# Editing a minibinder against a PadR regulator

The target is a bacterial protein, the transcription regulator PadR N-terminal domain-containing protein.

Target sequence: MNGITEMLKGVLEGMILEIINQHETYGYEITNNLQKYGFEDIVEGTVYTVLLRLEKKNLVVVTKKKSSVGPMRKFYSLNEAGKQELELFWQRWAFISGQIDKLKESKNDER

Starting binder: GKVSKKEIEKVVKKVVDEIAEGKSALEKIFRLLLQVLQGTYVIQDEDEDDVSPEDVLEAMLEDLGEEFSDPEIVKAARAAMKKAEKKVRKILAQ

Folding the sequences together gives this model.
Amino acid sequence: MNGITEMLKGVLEGMILEIINQHETYGYEITNNLQKYGFEDIVEGTVYTVLLRLEKKNLVVVTKKKSSVGPMRKFYSLNEAGKQELELFWQRWAFISGQIDKLKESKNDER
Amino acid sequence: GKVSKKEIEKVVKKVVDEIAEGKSALEKIFRLLLQVLQGTYVIQDEDEDDVSPEDVLEAMLEDLGEEFSDPEIVKAARAAMKKAEKKVRKILAQ
Repeated sequence: MNGITEMLKGVLEGMILEIINQHETYGYEITNNLQKYGFEDIVEGTVYTVLLRLEKKNLVVVTKKKSSVGPMRKFYSLNEAGKQELELFWQRWAFISGQIDKLKESKNDER
Repeated sequence: GKVSKKEIEKVVKKVVDEIAEGKSALEKIFRLLLQVLQGTYVIQDEDEDDVSPEDVLEAMLEDLGEEFSDPEIVKAARAAMKKAEKKVRKILAQ
């Protein structure tokens, strides 16, 4: 396991929520998008695990649709709870990344 | 050791691709089994995980095509996943 994927364990769900929020999508497409952004170690099994968690948490709407070139697939979009969870994710990320930057650049107690 | 999940996935993919040249549905299911096990060990916490590898496998099978939604194929795939999961857990528990 490379070090980037290990760091993603608490972040991957939010990344997938963001992808779903941008447009209705399905598991294999989400995997391709993550790999295109450089997360090559993320495989379909990992993505589907997260998608099922989102379903159990009632954060997504699932629609079965026939694609023009493939089989019937489960398409995901966010419901209102999912959009709220994504907003919270970005707030948490801003806090974590901001504090880590401060830690890297400063003597902690001066702030 | 120090073998990464990426290195394991490469070896598994190569073996599965060689088998899948026979083009059987069972070989595709076997490939998905291994991807699910590798993926679940990346992100799962045993104490808090409410998503089983068998459920993940079933979801991936449904997206491959209608023939993989056959109840007997799904039942066999779930049983195979449970056996594979036990084997991997035994290896990792050393």

Every structure here is a computed model, and every binding outcome is a prediction drawn from those models, not a measurement.

## 1. Q35N

Q35N, in the binder's second helix, scores above the starting design. The glutamine only grazes target residues V43, E44 and G45. Asparagine, one carbon shorter, rests against V43 and hydrogen bonds to E44 and the backbone of G45, so the shorter reach seems to place the amide where it can find partners. This mutant becomes the baseline.

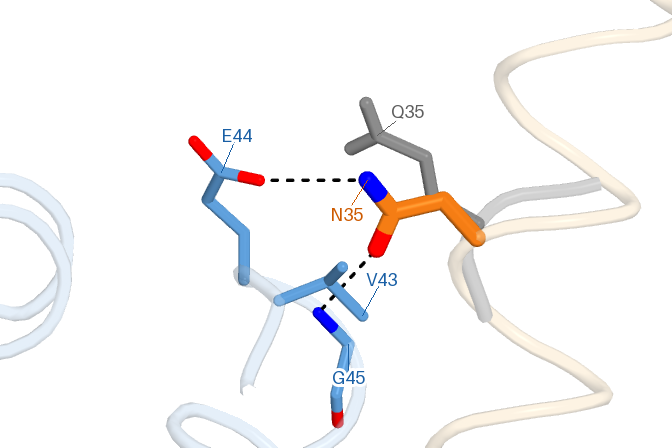
Q35N beside target V43, E44 and G45, with the old side chain in gray, the new one in orange and target residues in blue. These views use one predicted model apiece and draw its polar contacts as dashes; the text follows the consensus of the predictions, so the two can differ.

## 2. G39S

One turn along the same helix, G39S is predicted to diminish binding. The glycine lightly touches target G45, T46 and T49. Serine presses against G45 and T46 and hydrogen bonds to the latter, but binder I43 loses its own contact with T46. Even a small side chain may crowd this spot, and the baseline keeps glycine.

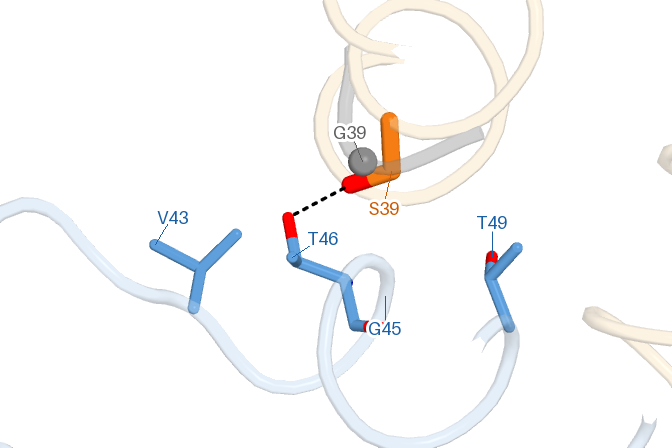
G39S with target V43, G45, T46 and T49.

## 3. M60Y

M60Y puts an aromatic ring on the binder's third helix and scores about level with the baseline. Tyrosine lies against target E44 and Y48, just as methionine does. Either large side chain appears able to cover this patch, and methionine stays.

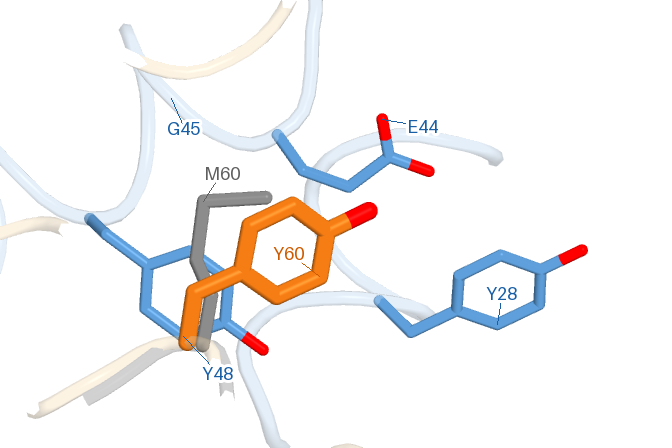
M60Y near target Y28, E44, G45 and Y48.

## 4. V51S

V51S, in the loop between the binder's second and third helices, is predicted to stabilize the complex. Valine touches target T49, L52 and R53, while serine keeps only L52.

The neighbors shift too. Binder E48 gains a salt bridge to target K57, though it also approaches the like-charged target E13, and the backbone hydrogen bond to target K56 passes from binder D50 to D49. The benefit may come from letting the whole loop settle differently. V51S joins Q35N in the baseline.

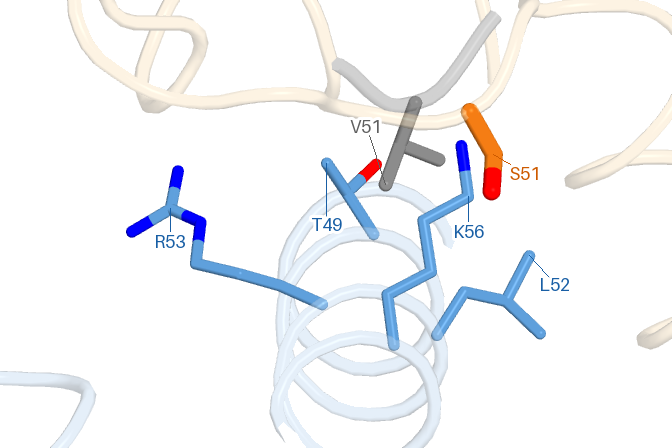
V51S alongside target T49, L52, R53 and K56.

## 5. A59F

With A59F in the third helix, the mutant scores far below the baseline. Alanine tucks its methyl group against target Y48 and L52, whereas the phenylalanine version cannot be placed reliably on the target. The ring is probably too large for the space, and the edit is dropped.

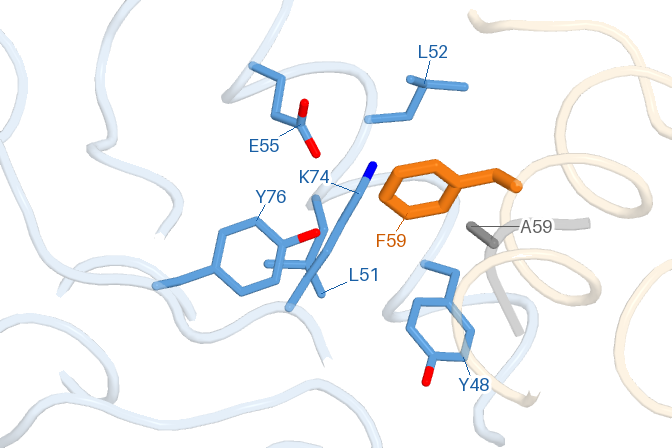
A59F among target Y48, L51, L52, E55, K74 and Y76.

## 6. V42I

Adding a carbon with V42I, in the second helix, leaves predicted binding essentially unchanged. Valine skims target T5, K9 and T46, and isoleucine skims only T5. The extra hydrophobic bulk seems to find nothing to hold, so the baseline stays as it is.

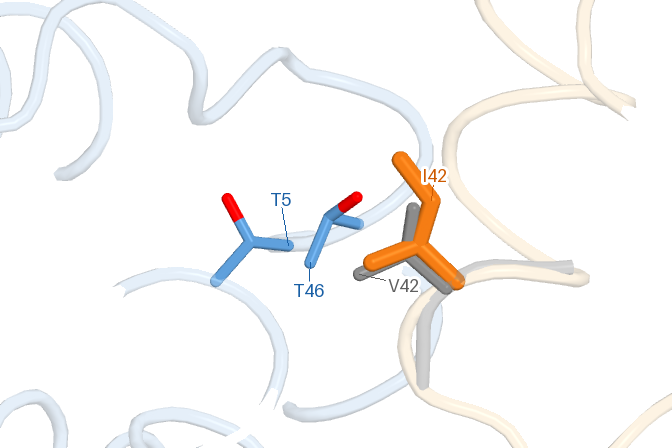
V42I next to target T5 and T46.

## 7. V56M

The third-helix edit V56M is predicted to destabilize the complex severely. In the baseline, valine sits against target G45 and T49. With methionine, no dependable bound arrangement emerges. A compact side chain plausibly fits this close approach to the target helix where a longer one cannot, and valine is retained.

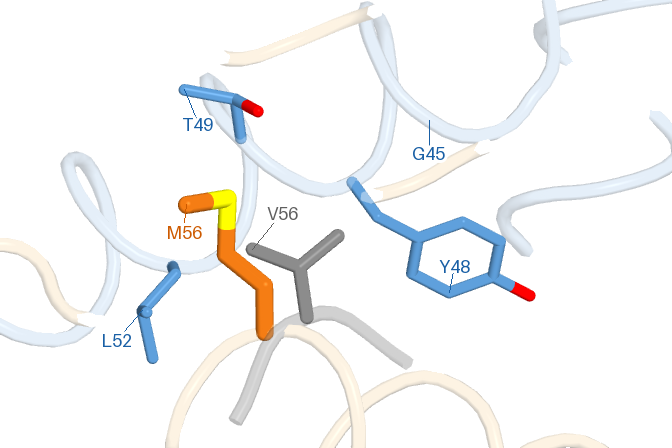
V56M facing target G45, Y48, T49 and L52.

## 8. D49P

D49P, in the binder's loop, scores below the baseline and is set aside. Aspartate holds target K56 through both a salt bridge and a backbone hydrogen bond, while proline makes no lasting contact. Binder D50 gains packing against target R53, but binder E48 loses its contact with that arginine and its salt bridge to target K57. Proline removes a charge and likely bends the loop as well.

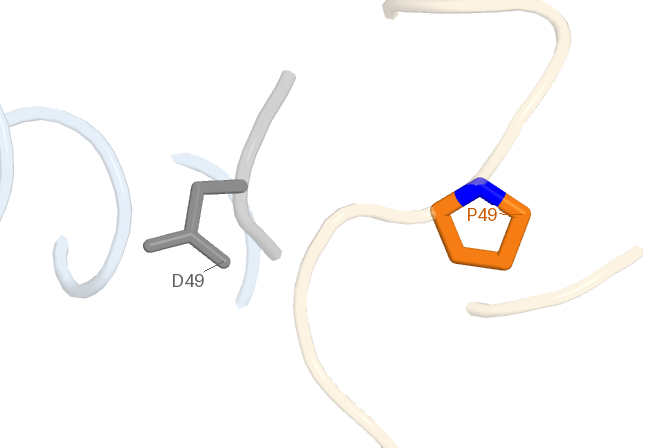
D49P with the old binder laid onto the new pose, and no target residue near enough to draw.

## 9. V36D

Placing an acid in the second helix with V36D is predicted to diminish binding sharply. Valine only brushes target G45, yet the mutant has no convincing position on the target. That faint contact does not explain the loss. Perhaps the charge is poorly solvated here or disturbs the binder's own fold. The edit is discarded.

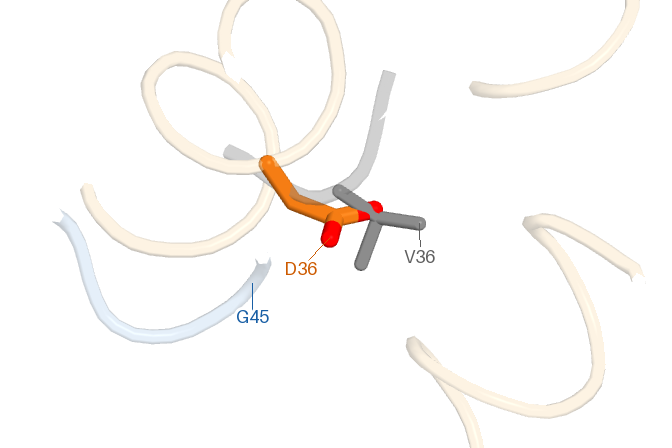
V36D close to target G45.

## 10. N35Y

N35Y, also in the second helix, scores far below the baseline. Asparagine nestles against target V43 and hydrogen bonds to target E44 and the G45 backbone, while tyrosine leaves the modeled complex unresolved. Taken with the glutamine result, this suggests that the site suits a short polar group. Asparagine remains.

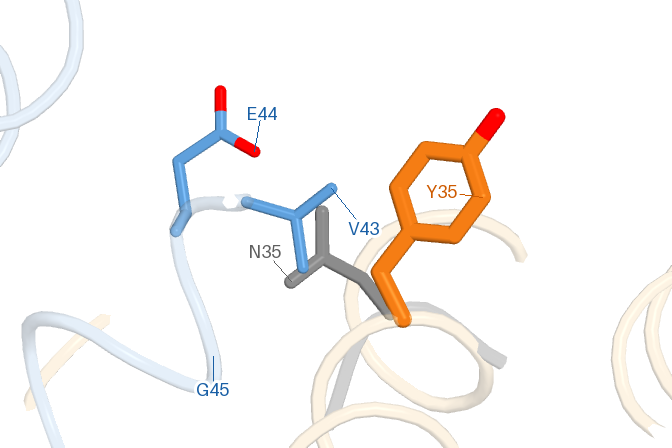
N35Y with target V43, E44 and G45.

## 11. D50P

The loop edit D50P is predicted to destabilize the complex. Aspartate leans on target T49 and forms a salt bridge with target R53, but proline hardly reaches the target, only grazing K56. Binder D47 comes into contact with R53, while binder E48 lets go of both R53 and target K57. As at position 49, lost charge and a constrained backbone may both contribute. The baseline is unchanged.

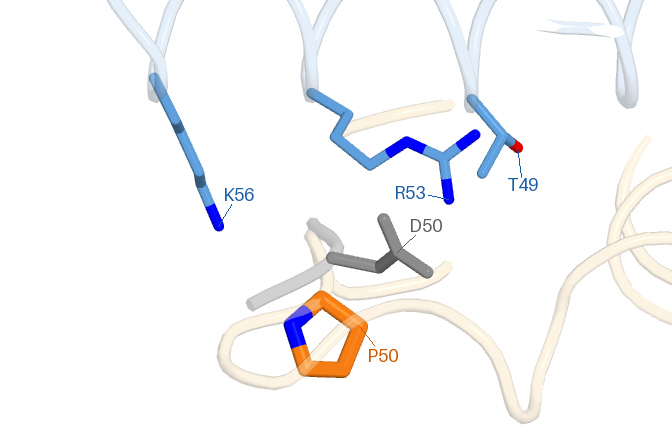
D50P near target T49, R53 and K56.

## 12. M60S

Shrinking a third-helix side chain with M60S gives a mutant that scores far below the baseline. Serine still touches target Y48 and gains a backbone hydrogen bond to target Y28, but gives up methionine's packing against target E44. Binder N35 also loses its bond to the target's G45 backbone, and binder A59 slips off Y48. Since tyrosine is tolerated, bulk seems to be what matters here. Methionine is kept.

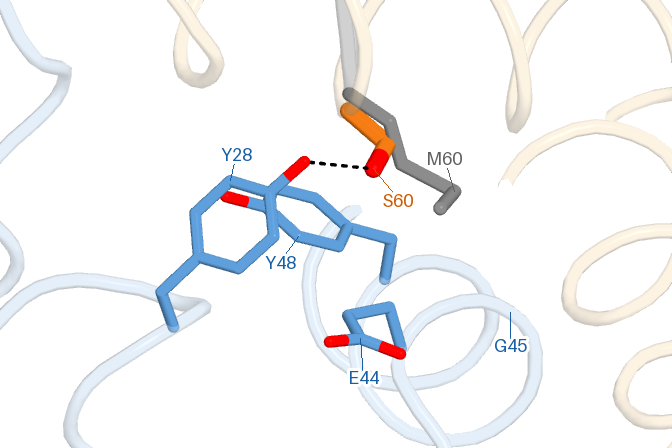
M60S beside target Y28, E44, G45 and Y48.

## 13. D63V

D63V, farther along the third helix, is predicted to diminish binding greatly. Aspartate fits among target Y28, Y48 and R73, hydrogen bonding to Y48 and to the backbone of target K74. The valine mutant yields no trustworthy complex, probably because a hydrocarbon side chain cannot replace those bonds. Aspartate stays.

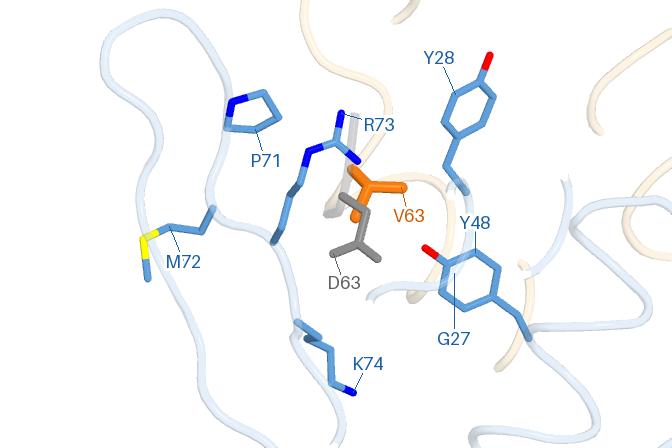
D63V amid target residues including Y28, Y48, R73 and K74.

## 14. A59N

The third-helix mutant A59N scores below the baseline and is not carried forward. Asparagine preserves alanine's contacts with target Y48 and L52 and adds a hydrogen bond to target K74, but binder D49 loses its backbone bond to target K56. A tight space would account for both edits at this position, with asparagine costing something and the larger phenylalanine much more.

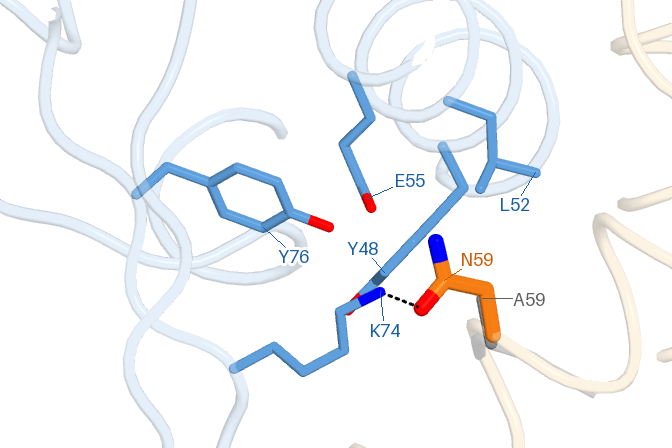
A59N with target Y48, L52, E55, K74 and Y76.

## 15. G39M

G39M, in the second helix, is predicted to destabilize the complex heavily. In the current baseline, glycine makes a backbone hydrogen bond to target T46. Methionine instead lies against target G45 and T46, and binder E48 parts from target R53 and K57. The penalty grows from serine to methionine, which suggests that a side chain here wedges the helices apart. Glycine holds its place.

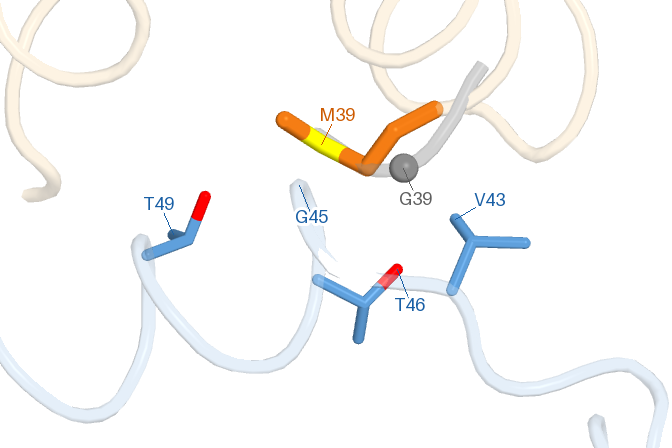
G39M opposite target V43, G45, T46 and T49.

## 16. V42E

V42E, in the second helix, is predicted to boost binding. Where valine only skims target T5, K9 and T46, glutamate settles against T5. Its longer reach may help, and its negative charge may suit the neighborhood of K9, although the model shows no salt bridge between them. The edit enters the baseline.

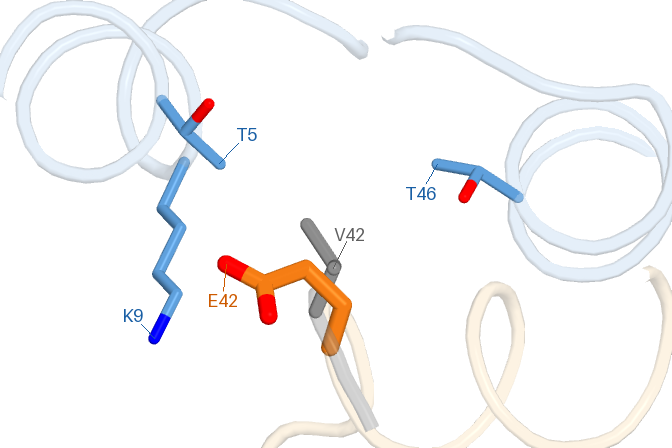
V42E alongside target T5, K9 and T46.

## The final design

The best design combines Q35N, V51S and V42E. It scores far above the start, and its interface is predicted with confidence.

Final binder: GKVSKKEIEKVVKKVVDEIAEGKSALEKIFRLLLNVLQGTYEIQDEDEDDSSPEDVLEAMLEDLGEEFSDPEIVKAARAAMKKAEKKVRKILAQ

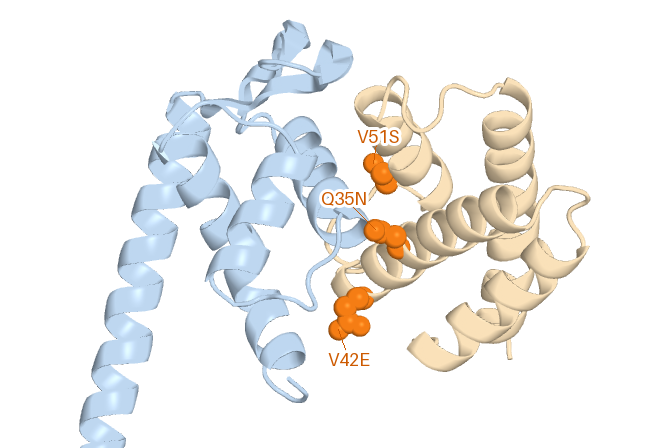
The whole final complex, with the target in pale blue, the binder in pale orange and the side chains that differ from the start as orange spheres.

## What this target wants from a binder

On the binder's second helix, the predictions favor a close fit to the target stretch from V43 to T49. That means a short amide, asparagine, at position 35 and glycine at 39. Position 36 does far better with valine than with aspartate, while 42 prefers glutamate to valine or isoleucine. Binder T40 and I43 also contact the target in the final model, though neither is varied.

On the third helix, the models favor side chains sized to the surface around target Y48: compact valine at 56, small alanine at 59, and something large, methionine or tyrosine, at 60. Aspartate at 63 supplies hydrogen bonds to target Y48 and the K74 backbone.

Between the helices, the favored loop is acidic, with binder E48, D49 and D50 pairing with target K57, K56 and R53 respectively, followed by a small polar serine at 51.

The predictions argue against proline at binder positions 49 and 50, added bulk at 35, 39, 56 or 59, a small residue at 60, and a hydrophobic replacement at 63. They also favor judging a new hydrogen bond by what happens around it, since G39S, M60S and A59N each gain such bonding locally, lose contacts elsewhere and score below the baseline.